# Side-chain chemistry at a nanobody interface with a monooxygenase

A protein surface that mixes hydrocarbon with amides and charges poses a problem of matching: a binder must cover the nonpolar patches without stranding the polar groups beside them. The largely helical site examined here, on an antibiotic biosynthesis monooxygenase from Pseudonocardiales, was such a surface. All structures and outcomes were computed, and none was measured in an assay.

Target sequence: MAIVVRAELRIAPGTREEFLKAATALTDAAAKEAGTLRYDWYTSDDPTEFVVIEEYADPDAALAHNQNCAVLLRRIGKVAEITSADLHGYLGPTLEAWVAERSFAHAYSPLG

Starting nanobody: QVQLQESGGGLVQAGGSLRLSCAASGRGVSDLIIGWFRQAPGKEREFVAAIIWSGGSTYDADSVKGRFAISRDNAKNTVYLQMNSLKPEDTAVYYCAAAFAFGIWDWLKDYPYWGQGTQVTVSS

Backbone model:
């Protein structure tokens, strides 16, 4: 079952160009991953605020994306903080533990 | 829940070598990032090295590059820190830490799971 993630990020002042380069590289890498179905970035009226919407074929695909893109994810982590993360689907024990350890993260199960 | 147990610390002469071990147990060990940190008396804790378990990718702090190497043994669920060419300034308590590898984060911090630490003392 697909996993859908919506995350909000806030970037450090003066890091927009560095952030956008890493986010673009992430999108390009994600497009080559068979299990990553969606990876879209959005901005808002606040120039330091960004949203990413991610979709993975299953929990293993989500973890594989993080393995494949670990360096890029770390580069973004140097200039940005996650302020909210909503994960949707049957997450499995690893993603459930990840959510449980983070106050900004929330899990949502399929309706049914 | 992840549990971490360090071992292998001790007293060693400058120029010598030591290998630290971090045994990981619990659910999802193969999904972890394992990091080594150290804290000398009166100093802030600092990052030493990390490994992503699944793919085996590693990252080392500049201060130990070329002297320390992180590796893993999947069969034993153990991560090793090989420390060569030890210097008195490497004296510290060394901690193993873990996080599940998901999302955007800085590998230098935000590890929710920690071991108790093992003392390494390098004599001149």
């Amino acid at each position: 079952m697909a996993i859908v993630v919506r995350a909000e990020l806030r970037i450090a002042p003066g890091t927009r160009e560095e952030f956008l380069k890493a986010a673009t590289a992430l999108t390009d890498a994600a497009a080559k991953e068979a299990g990553t179905l969606r990876y879209d970035w959005y901005t808002s009226d606040d120039p330091t605020e960004f949203v990413v919407i991610e979709e993975y074929a299953d929990p293993d695909a989500a973890l594989a994306h993080n393995q494949n893109c670990a360096v890029l994810l770390r580069r973004i982590g140097k200039v940005a903080e996650i302020t909210s993360a909503d994960l949707h689907g049957y997450l499995g024990p690893t993603l459930e533990a990840w959510v449980a350890e983070r106050s900004f993260a929330h899990a949502y199960s399929p309706l049914g | 829940q992840v549990q971490l147990q360090e071992s292998g610390g001790g007293l060693v002469q400058a120029g010598g070598s030591l290998r630290l071990s971090c045994a990981a147990s619990g659910r999802g060990v193969s999904d972890l990032i394992i990091g080594w940190f150290r804290q000398a008396p009166g100093k802030e804790r600092e990052f030493v090295a990390a490994i992503i378990w699944s793919g085996g990718s590693t990252y080392d702090a500049d201060s130990v590059k070329g002297r320390f190497a992180i590796s893993r043994d999947n069969a034993k669920n153990t991560v090793y820190l090989q420390m060569n060419s030890l210097k008195p300034e490497d004296t510290a308590v060394y901690y193993c830490a873990a996080a599940f590898a998901f999302g955007i984060w800085d590998w230098l911090k935000d590890y929710p799971y920690w071991g108790q630490g093992t003392q390494v003392t390098v004599s001149s």

Residues are numbered sequentially along each chain, without an antibody numbering scheme. At the start, the binder's CDR3 loop made most of the contacts, with F102 and I104 against nonpolar target residues, while CDR1 and CDR2 added hydrogen bonds. Each variant was made from, and compared with, the best design so far.

## The pocket beside target W98 and the CDR1 edge

When F to Y at position 102 was introduced into the binder, predicted binding weakened. Phenylalanine had packed against target A62, L87, L95 and W98. Tyrosine kept the backbone hydrogen bond to W98 and most of the packing, but exchanged A62 for N66. Its hydroxyl was probably a poor match for this mostly nonpolar pocket.

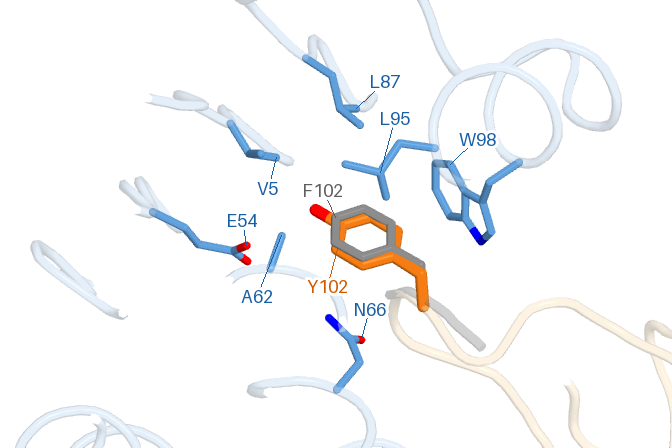
F to Y at binder position 102 near target A62, N66, L87, L95 and W98, with the old side chain gray, the new one orange and target residues blue. Each close-up shows one of several predicted models, with close polar atoms joined by dashes; only those that persist from model to model count as bonds in the text.

For R to E at position 27, in CDR1, the predicted call was worse. Arginine had only grazed target P93, and glutamate made no lasting contact. The charge reversal may have mattered, but so small a change in contacts did not explain the result.

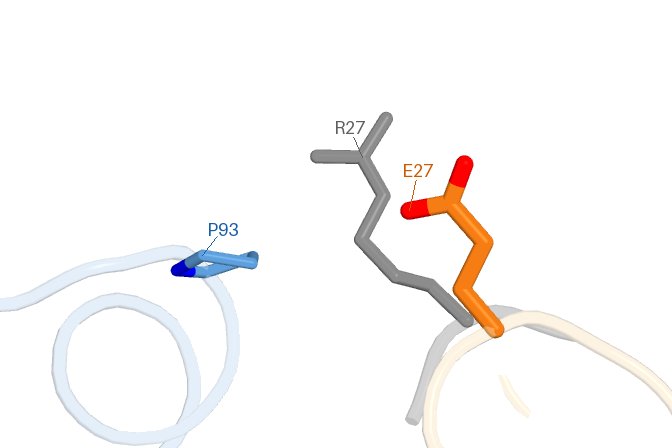
R to E at binder position 27, with target P93.

The variant with F to L at position 102 was predicted to bind far worse. No reliable complex emerged to replace the one in which phenylalanine lay against target L87, L95 and W98. Leucine is also hydrophobic, which suggested that the pocket needed the size and flat face of a ring.

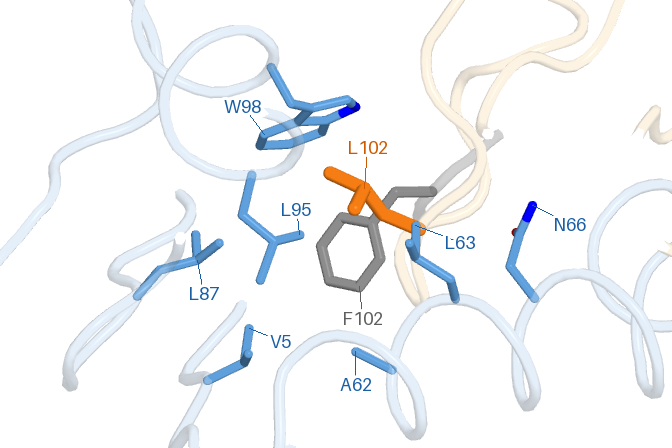
F to L at binder position 102, among target A62, L87, L95 and W98.

Pairing F to V at position 102 with I to E at position 104 was strongly unfavorable in the prediction. The binder could not be placed with confidence. Valine removed the ring, while glutamate put a charge where isoleucine had packed against target L9, L73, I76 and I82. Either swap could have been responsible, and the starting design was retained.

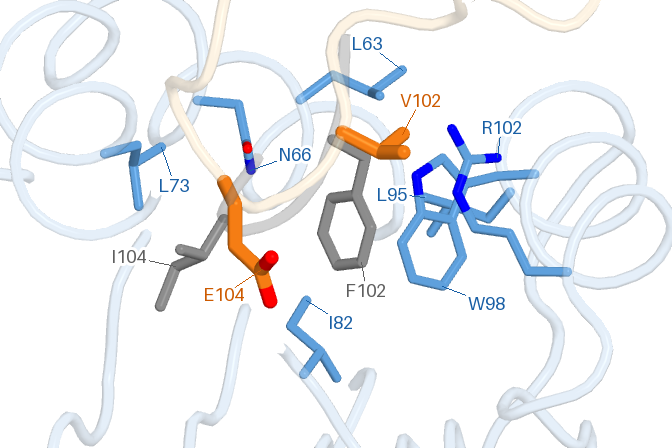
F to V at binder position 102 and I to E at 104, laid onto the earlier pose near target L73, I82, L95 and W98.

## The helix face around target Q67

With F to I at position 100 and A to L at position 101, modelled binding improved. Isoleucine kept the phenylalanine's contacts with target T94 and A97 and added W98. Alanine had scarcely reached target L63 and N66, whereas leucine packed against Q67 and A70. Both aliphatic chains plausibly fitted the helical surface more closely, although their contributions could not be separated. Both swaps were carried forward.

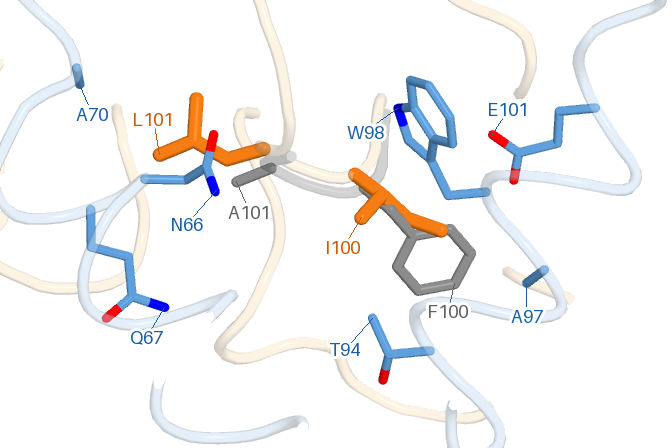
F to I at binder position 100 and A to L at 101, with target Q67, A70, T94, A97 and W98.

For L to R at position 101, the computed verdict was much worse. Leucine had rested on target Q67 and A70, and the arginine variant had no dependable bound arrangement. A long, charged side chain was probably hard to accommodate against this uncharged patch.

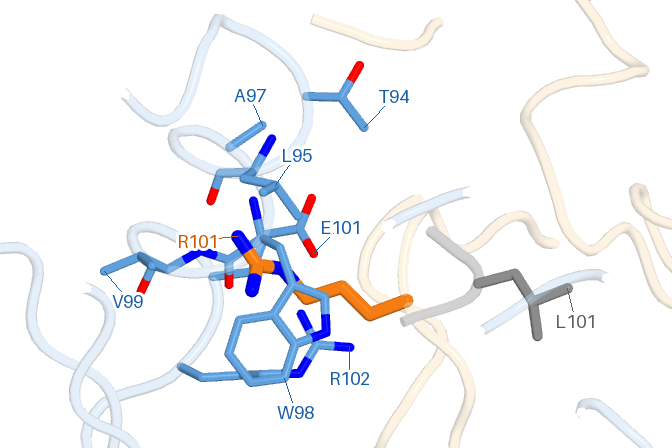
L to R at binder position 101, laid onto the earlier pose near target A97, W98, E101 and R102.

The variant with S to G at position 54, in CDR2, was expected to bind about as well as the best design so far. Serine had packed against target Q67 and hydrogen-bonded to it, while glycine merely brushed it. That bond apparently added little, perhaps because water could replace it. The swap was not kept.

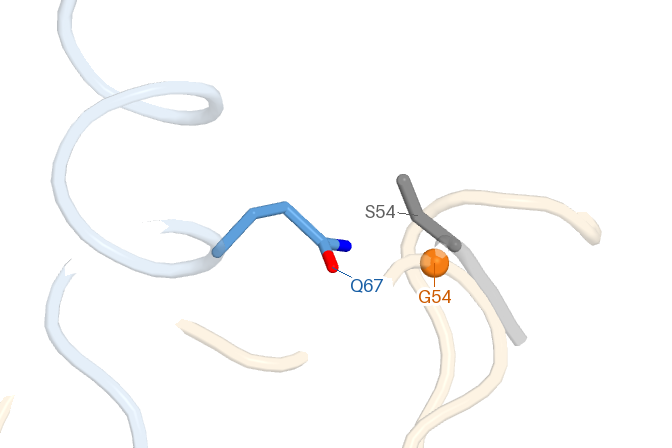
S to G at binder position 54, beside target Q67.

## The aromatic pocket and the neighborhood of target T94

Swapping F to R at position 102 was predicted to be highly unfavorable. Phenylalanine by then packed against target N66, L87, L95 and W98, and arginine yielded no credible pose. Burying a charge there would be costly, and the result agreed with a pocket suited to a nonpolar ring.

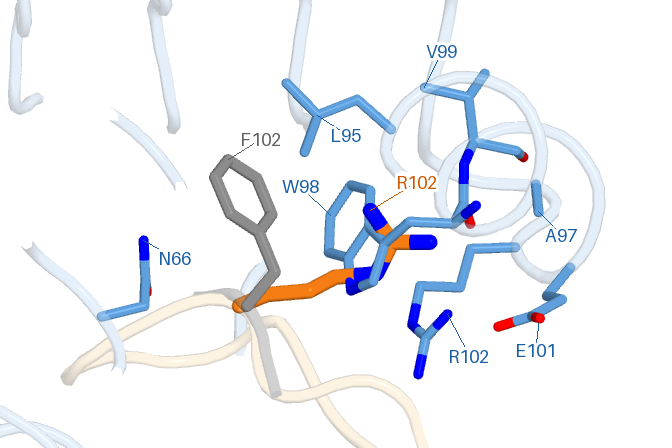
F to R at binder position 102, laid onto the earlier pose near target N66, L95 and W98.

Once D to N at position 31 was introduced, predicted binding strengthened. Aspartate had hydrogen-bonded to target T94; asparagine lost that bond but packed against both T94 and L63. Elsewhere, binder W105 gained a hydrogen bond to the backbone of target A70 and packing against L73. A neutral amide may have been easier to bury beside leucine, though the benefit could also have come through W105. This variant became the best design so far.

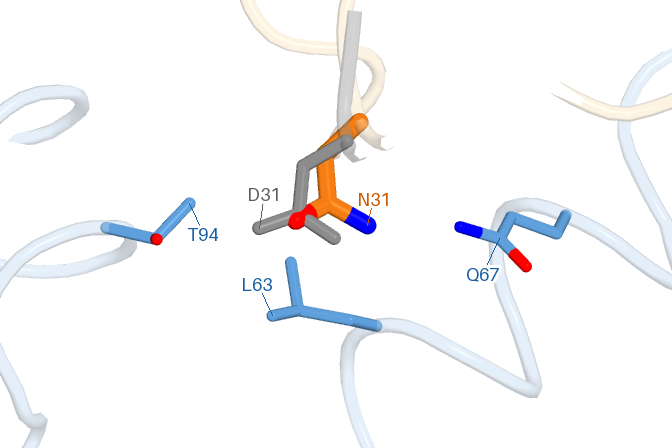
D to N at binder position 31, with target L63, Q67 and T94.

## The charged margins and the helix bearing target R74

For P to D at position 112, near the end of CDR3, the prediction was worse. Proline had packed against target E101. Aspartate kept that contact and formed a salt bridge with target R102, but brought its negative charge close to that of E101. Repulsion, or the loss of proline's rigidity, may have outweighed the new pairing.

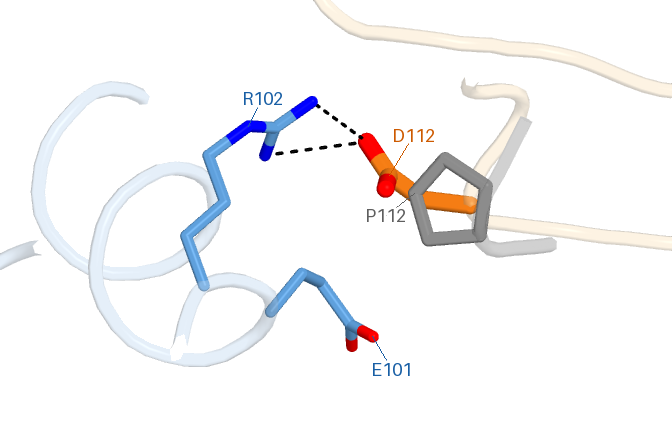
D replacing P at binder position 112, beside target E101 and R102.

The variant with D to V at position 106 bound far worse in the model. Aspartate had by this stage formed a salt bridge with target R74, and with valine no convincing complex was obtained. The charge pair probably helped hold CDR3 against the helix.

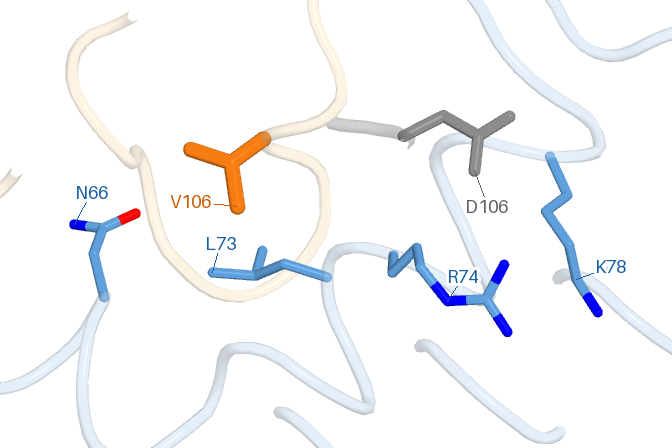
D to V at binder position 106, laid onto the earlier pose near target L73, R74 and K78.

Combining G to T at position 55 with W to Y at position 105 was computed to be unfavorable. Threonine just reached target Q67, where glycine had made no stable contact. Tyrosine kept tryptophan's hydrogen bond to the backbone of target A70 and its packing on R74, but lost the packing on A70 and L73. The smaller ring was a plausible cause, but this variant alone could not distinguish the swaps.

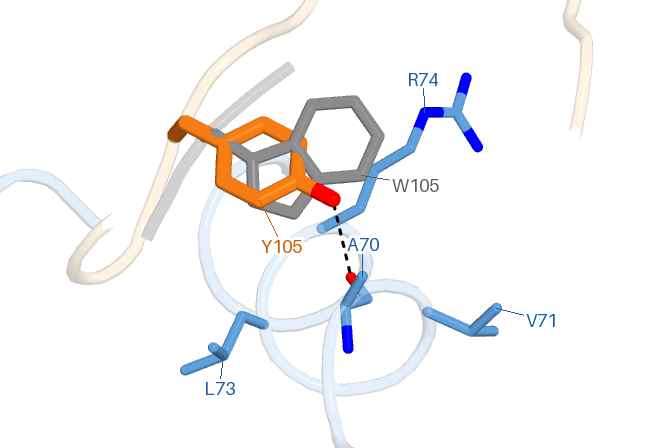
W to Y at binder position 105, with target A70, V71, L73 and R74.

When A to V at position 99 was introduced, expected binding improved. Alanine had no persistent contact with the target, and valine made only a glancing one with target R102, too little to explain the gain. The branched side chain may instead have steadied the base of CDR3. The swap was carried forward.

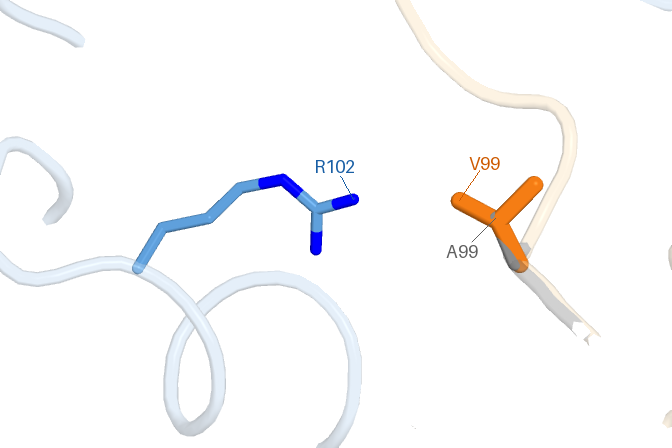
A to V at binder position 99, with target R102.

For D to V at position 106, now alongside binder V99, the predicted call was again far worse. This time valine could be seen packing against target G77, with the salt bridge to R74 gone. A small nonpolar contact was apparently no substitute for the charge pair.

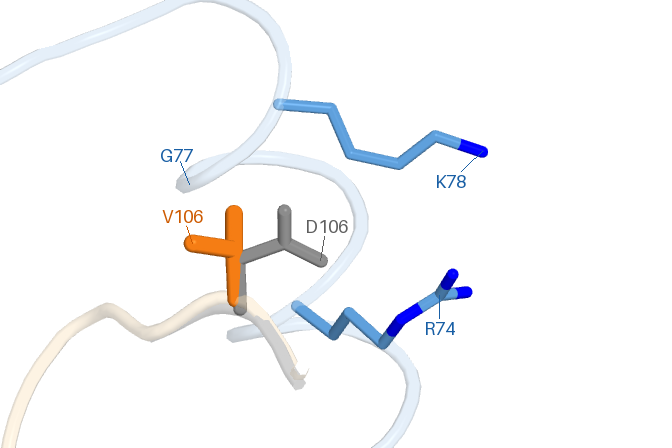
D to V at binder position 106, with target R74, G77 and K78.

## Packing around target A70

The variant with W to Y at position 105 alone was predicted to bind worse. Tyrosine preserved the hydrogen bond to the backbone of target A70 and the packing on A70, L73 and R74, but neighboring binder D106 lost its salt bridge with R74. Both tyrosine variants thus gave up something along this helix, suggesting that the larger indole seated the loop better.

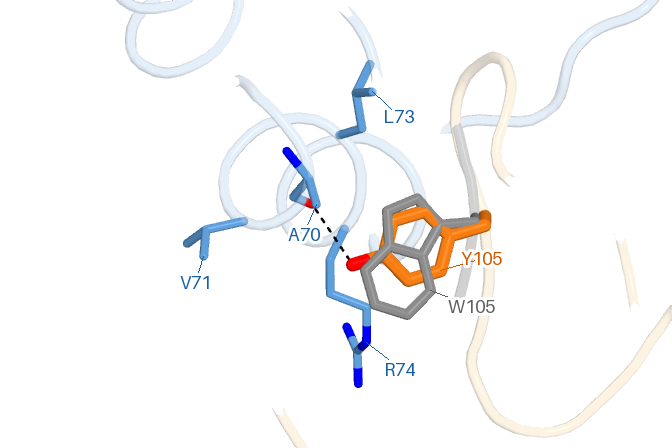
W to Y at binder position 105 as a single swap, among target A70, V71, L73 and R74.

Swapping L to F at position 101 was unfavorable in the model. Both side chains packed against target N66, Q67 and A70, but their neighbors shifted. Binder I100 lost target T94, and binder F102 lost N66 and L87. New contacts, from binder F102 to target A62 and from binder K109 to the backbone of target G77, evidently did not compensate. The bulkier ring may have displaced the loop, and leucine was retained.

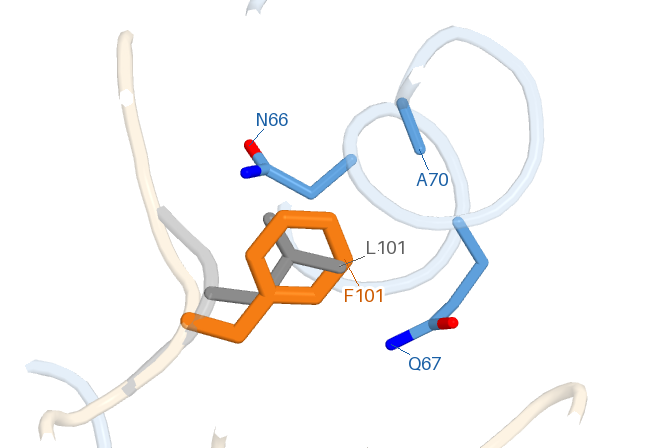
L to F at binder position 101, against target N66, Q67 and A70.

## What the target asked of a binder

The best design overall carried D to N at position 31, A to V at 99, F to I at 100 and A to L at 101. It had a confidently modelled interface and was predicted to bind far better than the starting nanobody.

Its sequence: QVQLQESGGGLVQAGGSLRLSCAASGRGVSNLIIGWFRQAPGKEREFVAAIIWSGGSTYDADSVKGRFAISRDNAKNTVYLQMNSLKPEDTAVYYCAAVILFGIWDWLKDYPYWGQGTQVTVSS

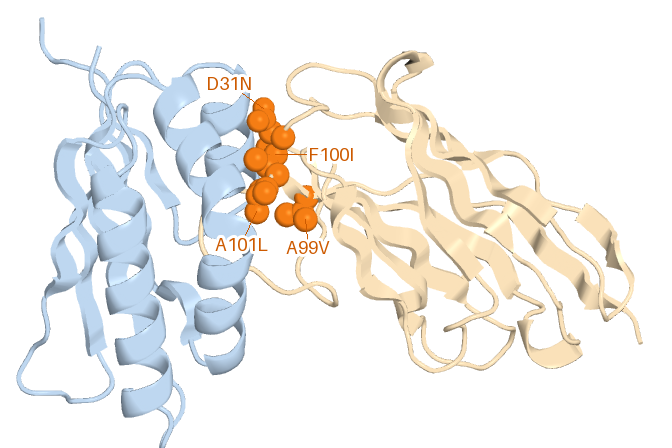
The whole final complex, with the target pale blue, the binder pale orange and side chains that differ from the start as orange spheres.

The predictions favored an interface carried by binder positions 100 to 106. They preferred phenylalanine at 102 against target L87, L95 and W98, tryptophan at 105 along target A70, L73 and R74, and aspartate at 106 paired with R74. Medium-sized aliphatic chains suited 100 and 101, although their benefit was seen only jointly. Binder I104 occupied a nonpolar patch around target L9, I76 and I82, but was never varied alone. Outside this core, the predictions favored a neutral amide at binder position 31, valine at 99, arginine at 27 and proline at 112, and were indifferent between serine and glycine at 54.

They argued against arginine at binder position 101 or 102, an aromatic ring at 101, a smaller or hydroxylated side chain at 102, tyrosine at 105, loss of the acid at 106, and an acid at 27 or beside target E101.